# Designing a nanobody against ribosomal protein bL21

The target is bacterial large ribosomal subunit protein bL21: MSYAIIETGGKQYRVEVGRFYDVELLEAEPDSKLTIDKVLFANLDGDISIGQPIVDNASVEVTVLRHLKAKKVIVYKMRPKKKTRRKNGHRQPLSRIMVEAINLSGKAA

The starting nanobody, numbered sequentially along its chain, is: EVQLVESGGGVVQPGGSLRLSCVASRIFGEDNIMAWYRQTPGNQRDWLATITYEGKTFYADSVKGRFTVSRDNAKNTVYLQMNSLRPEDTALYYCRDDPDDYWGQGTLVTVSS

Modelled complex:
């Protein structure tokens, strides 16, 4: 089993090769290839690397598929306080990325 | 609720070719992403290829240049063209509907002399 924990946009994601993920909006255009170097943890078929705080010599290659807005989230609570809250829904800007590879170039022998 | 049926597996000699098909029971949505995986006994499923609704493709390094994924949205079908087959390609091959996390039952490919 191979996966990595990456950090982007102030959030962390557990990623596997061949899967897509919606992350905080990236500035790259759709179809751009990116390398994410902020890898906190990697497991390559039982070869574990733990970041302190970043795993040296680790990277995750991704392709940006598209930019999108998150699902509309409406938080409505029936509370005695009658507190005013935002009703218009919040749609977080996101980037959908395809994870193509997880690299650990300094493999431990 | 969604059914995926793989077909096209069989026995082939090294260096041969096979074309796998995966037919879905419903029309694909415009956000559909389909993928092919394979599995050998005692191992987890390995990702091979992914295709978006618009036809953008991605491949695992182990199959680049040998395998080609394609789709026919009018027929609700995804294909895997496998060329230059090797004995290590022997596996049960699955298609996957990634947004809805459905899997087919698999089709067996055997590559042997």

Every structure here is computed, and every statement about binding comes from a prediction, not a measurement.

## T50I

What happens when the binder's Thr50, in CDR2, becomes isoleucine?

Predicted binding is much weaker. Thr50 rests against the target's Met98, whereas the variant has no reliable docked arrangement. Isoleucine would normally suit a methionine neighbour, so its extra bulk or missing hydroxyl may be the difficulty.

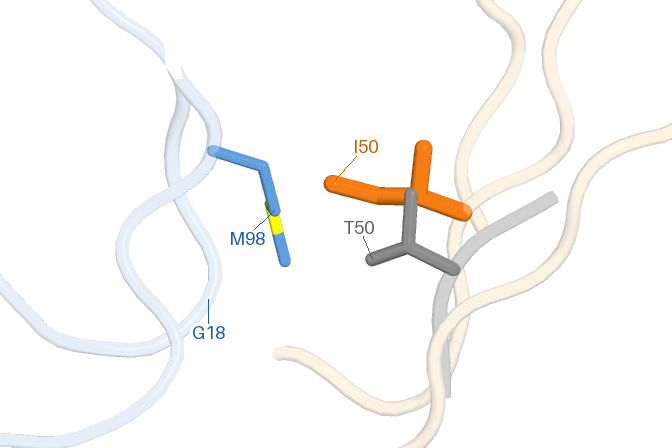
T50I beside the target's Gly18 and Met98, with the old side chain gray, the new one orange and target residues blue. Each close-up shows one of several predicted models, with close polar atoms joined by dashes; the discussion ignores those that don't recur across predictions.

## F58Y

How does F58Y, also in CDR2, compare with the starting design?

Predicted affinity falls sharply. The binder's Phe58 lies across the target's Thr63, Leu65, Met98 and Glu100, and with tyrosine the complex cannot be modelled confidently. This largely nonpolar patch may have no room or partner for an added hydroxyl.

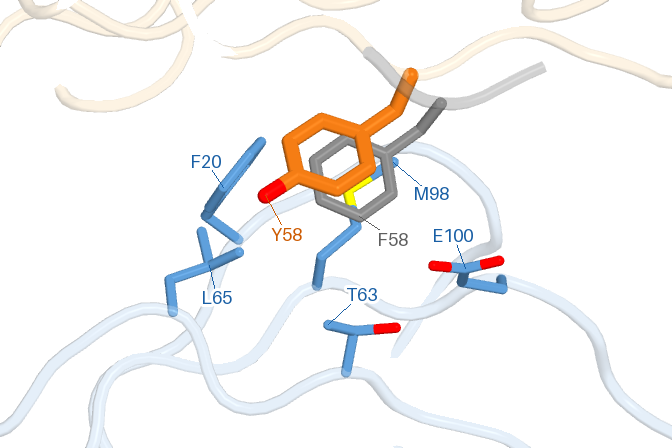
F58Y with the target's Phe20, Thr63, Leu65, Met98 and Glu100.

## F58L

What does leucine do at the same position?

F58L makes predicted binding far weaker, and no dependable pose emerges. Leucine is still hydrophobic, but it probably cannot cover the target's strand surface from Thr63 to Glu100 as a broad, flat ring does.

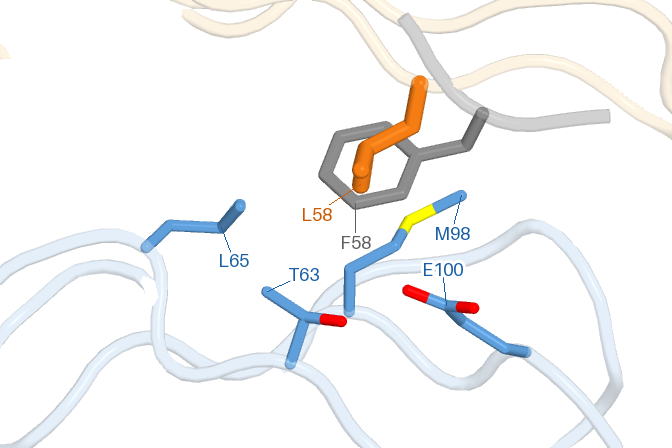
F58L with the target's Thr63, Leu65, Met98 and Glu100.

## T50Y

How does the binder respond to T50Y?

Predicted affinity drops steeply, so the starting design remains the current lead. Threonine's contact with the target's Met98 gives way to an uncertain placement of the whole binder. Tyrosine has a hydroxyl too, but on a much larger side chain, which suggests that space is limited.

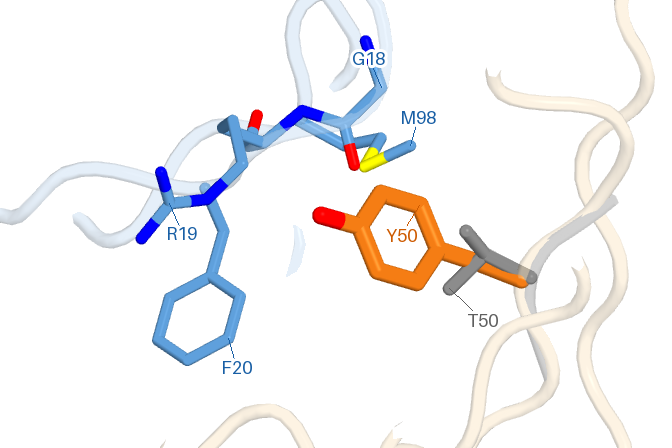
T50Y laid onto the earlier design's pose, with the target's Gly18, Arg19, Phe20 and Met98.

## D98K

What follows when the binder's Asp98, in CDR3, becomes lysine?

Predicted binding is much weaker. Asp98 forms a salt bridge with the target's Arg19 and touches its Phe20, while the lysine variant finds no convincing pose. A long, positive side chain is probably repelled by the arginine.

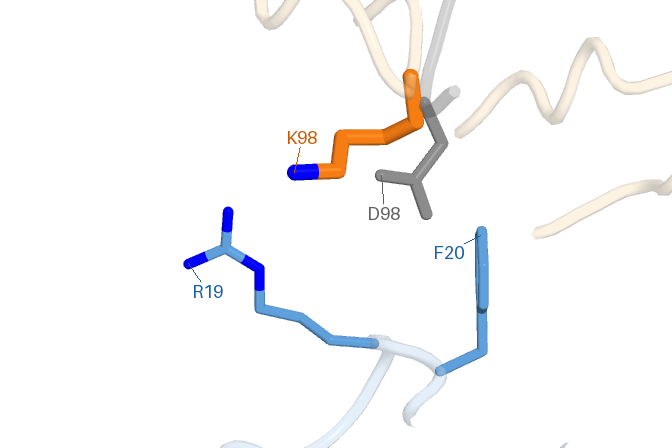
D98K with the target's Arg19 and Phe20.

## D98S

And what does serine do there?

Predicted affinity rises, and D98S joins the current lead. Ser98 hydrogen-bonds to the target's Arg19 and keeps the Phe20 contact. The binder's Asp101 now lies against Arg19 and takes over the salt bridge, while its Tyr37 gains a hydrogen bond to the backbone of the target's Val17. A small, neutral side chain may let the loop settle better around the arginine.

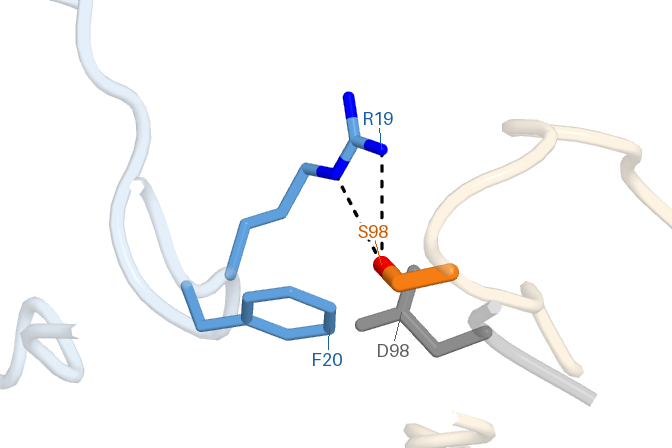
D98S with the target's Arg19 and Phe20.

## D97Y

What is the effect of D97Y, next door in CDR3?

Predicted binding is stronger, and the edit is carried forward. Asp97 only grazes the target's Arg19, Tyr97 makes no lasting target contact, and the binder's Ser98 loses touch with the target's Phe20. These contacts do not explain the gain.

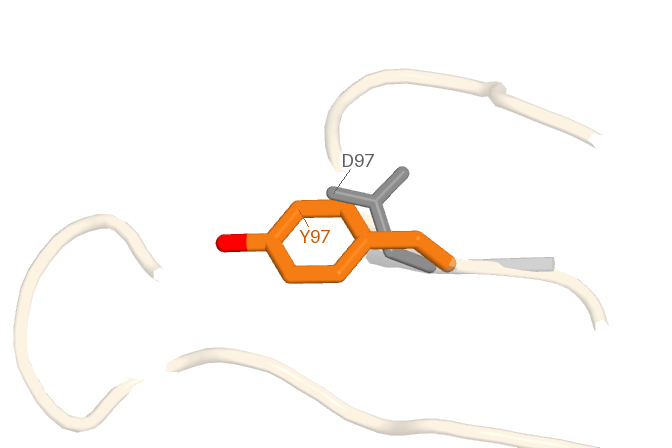
D97Y, with no target residue close enough to be drawn.

## D101A

How does the current lead fare with alanine in place of its CDR3 residue Asp101?

Predicted affinity falls a long way. Asp101 nestles against the target's Arg19 and pairs with its charge, and the alanine variant cannot be placed reliably. A methyl group offers neither the reach nor the charge, which probably accounts for the loss.

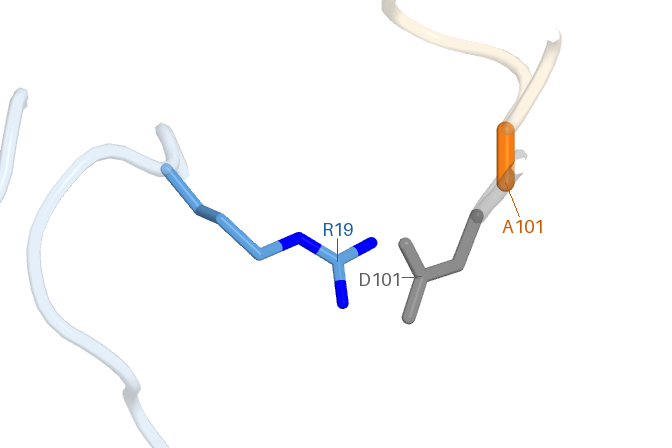
D101A with the target's Arg19.

## D100L

What about D100L, at the neighbouring aspartate?

Predicted binding is about the same, and the edit is not kept. The binder's Asp100 merely brushes the target's Arg19, and leucine has no consistent target contact. Being near the arginine in passing apparently does not make an acid important.

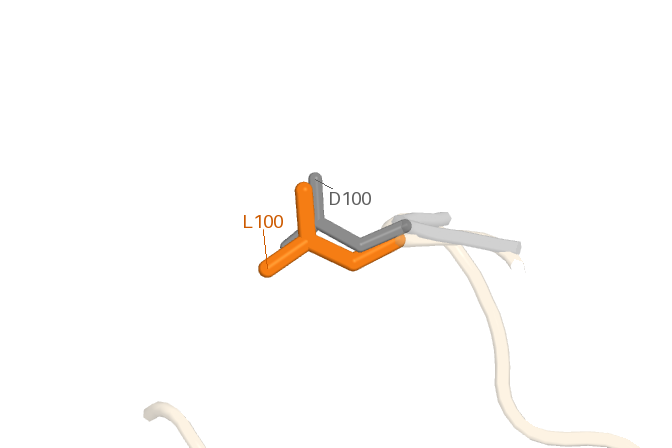
D100L, with no target residue near enough to be shown.

## T50Q

What does glutamine bring to binder position 50?

T50Q leaves predicted binding far weaker, with no trustworthy pose. In the current lead, Thr50 hydrogen-bonds to the backbone of the target's Gly18 as well as touching Met98. Isoleucine, tyrosine and glutamine differ in chemistry but are all larger than threonine, so the site seems to need a short side chain.

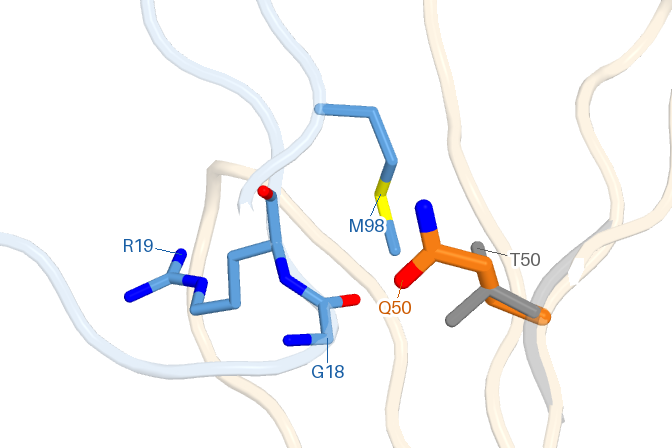
T50Q laid onto the earlier design's pose, with the target's Gly18, Arg19 and Met98.

## N32H

Where does N32H, in CDR1, leave the design?

Predicted affinity is essentially unchanged, and the current lead keeps Asn32. Both asparagine and histidine only skim the target's Phe20, as would be expected at the rim of an interface.

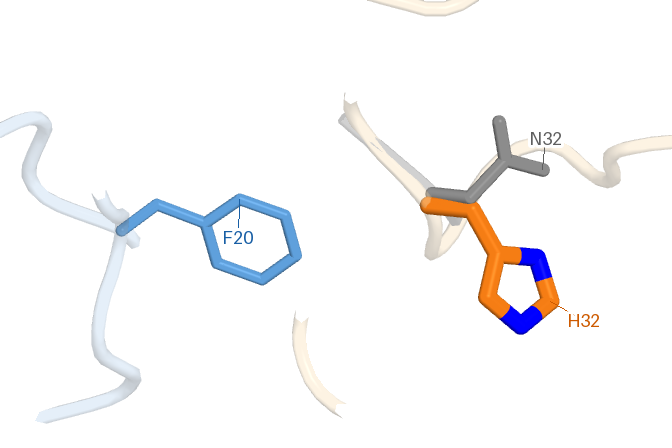
N32H with the target's Phe20.

## R96Y

What comes of replacing the binder's Arg96, in CDR3, with tyrosine?

Predicted binding becomes much weaker. Arg96 sits against the target's Arg19 despite their like charges, and forms a salt bridge with the target's Glu16. Tyrosine keeps the Arg19 contact but loses the bridge. The binder's Tyr37 and Gln44 also part from the target's Met1 and Asp45 respectively, and Ser98 loses its hydrogen bond to Arg19. The Glu16 pairing seems to be worth more than relief from the repulsion.

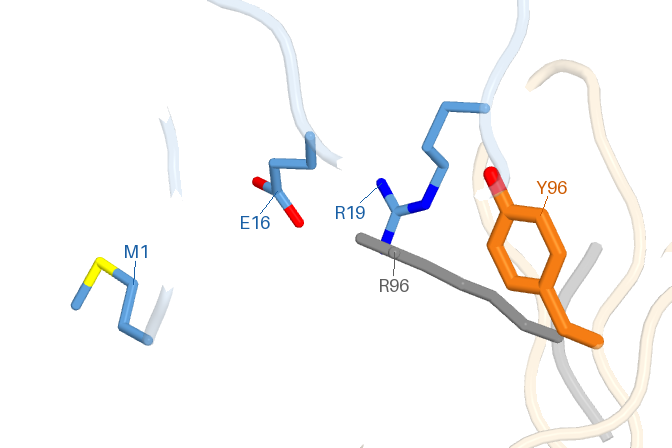
R96Y with the target's Met1, Glu16 and Arg19.

## I33G

What happens when I33G removes a side chain from CDR1?

Predicted affinity rises, and the edit enters the current lead. Ile33 leans on the target's Phe20, which glycine hardly reaches. However, the binder's Ser98 regains its Phe20 contact, and the backbone of its Tyr97 now hydrogen-bonds to the target's Arg19. Removing bulk may give CDR3 room to sit closer.

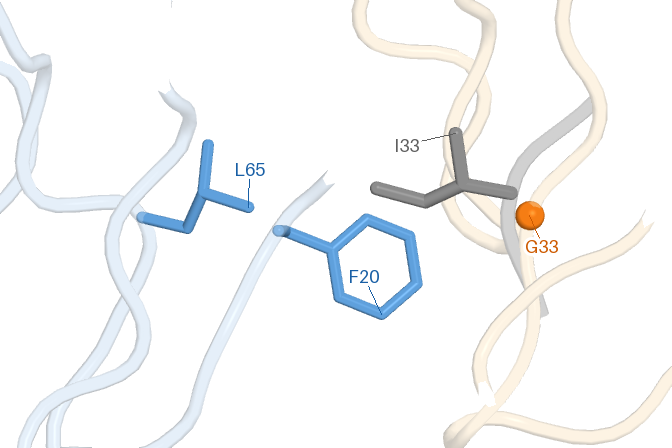
I33G with the target's Phe20 and Leu65.

## P99I

How does P99I, in CDR3, compare with the current lead?

Predicted binding holds roughly level, so Pro99 stays. Isoleucine keeps the backbone hydrogen bond to the target's Arg19 and also reaches the target's Phe20, as does the binder's Thr50. The backbone of the binder's Asp31 gains a hydrogen bond to the target's Arg96.

Around Arg19, the binder's Ser98 switches from a side-chain to a backbone hydrogen bond, Tyr97 loses its hydrogen bond and Asp101 loses its salt bridge. Gains and losses appear to cancel.

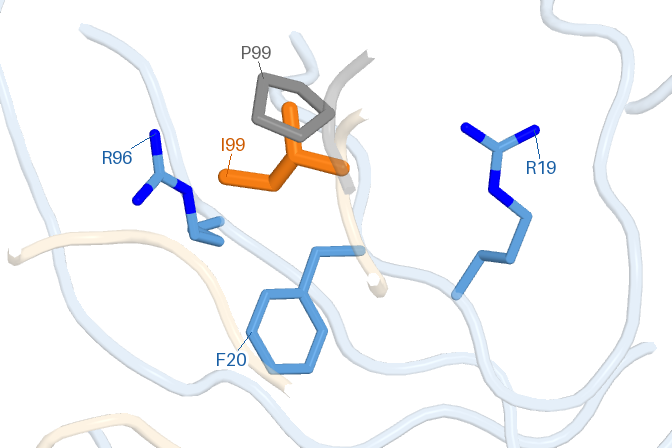
P99I with the target's Arg19, Phe20 and Arg96.

## F58N

What does asparagine do in place of the binder's Phe58?

Predicted affinity falls heavily. The ring's contacts with the target's Thr63, Leu65, Met98 and Glu100 give way to an unresolved pose. Asparagine is small and polar, a poor match for this patch. Together with the tyrosine and leucine results, this suggests that both shape and nonpolar character matter.

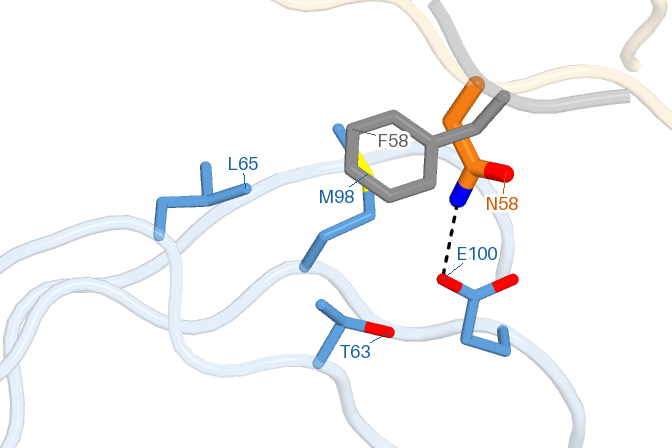
F58N with the target's Thr63, Leu65, Met98 and Glu100.

## D101L

How does leucine fare at binder position 101?

With D101L, predicted binding is far weaker. Aspartate's close contact and salt bridge with the target's Arg19 shrink to a glancing touch, and the binder's Tyr97 and Ser98 lose their hydrogen bonds to that arginine. Neither alanine nor leucine replaces aspartate, so its carboxylate probably helps organize the loop.

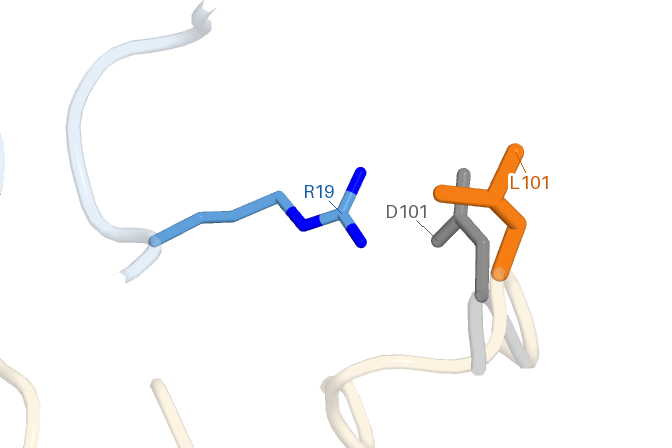
D101L with the target's Arg19.

## The resulting design

The best design overall carries I33G/D97Y/D98S: EVQLVESGGGVVQPGGSLRLSCVASRIFGEDNGMAWYRQTPGNQRDWLATITYEGKTFYADSVKGRFTVSRDNAKNTVYLQMNSLRPEDTALYYCRYSPDDYWGQGTLVTVSS

Its predicted binding is far stronger than that of the starting nanobody, and its interface is modelled with confidence.

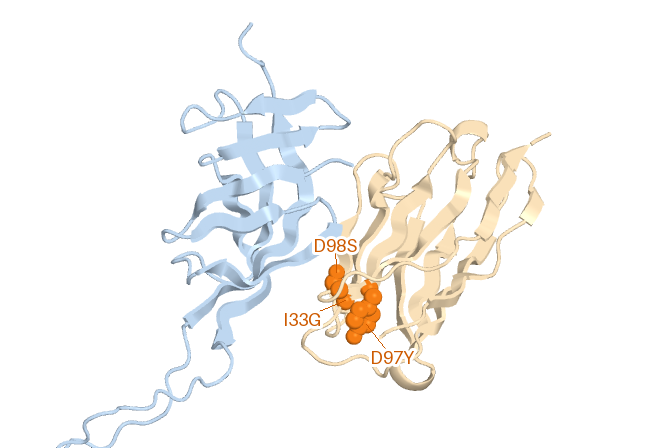
The whole final complex, with the target pale blue, the binder pale orange and the side chains that differ from the start as orange spheres.

## What this target wants from a binder

The predictions favor a binder that covers the target's Met98 patch and wraps CDR3 around its Arg19. For the patch, they favor phenylalanine at binder position 58 and a short threonine at 50, which also hydrogen-bonds to the target's Gly18 backbone. In CDR3, they favor an acid at 101 and a small, neutral serine at 98 facing Arg19, with arginine at 96 to reach the target's Glu16. Glycine at 33 is preferred to isoleucine, and tyrosine at 97 to aspartate, the latter for unclear reasons.

Other modelled contacts go untested by any edit. The binder's Trp47 lies against the target's Val17, Gly18, Met98 and Glu100, while its Tyr37 and Gln44 hydrogen-bond to the target's backbone at Val17 and Ser2. Salt bridges join the binder's Lys56 to the target's Asp31, and the binder's Asp31 to the target's Arg96.

The predictions argue against larger side chains at binder position 50, replacing Phe58 even conservatively, a positive charge at 98, tyrosine at 96 and nonpolar residues at 101. Positions 32, 99 and 100 each tolerate the edit tried, with no clear predicted gain.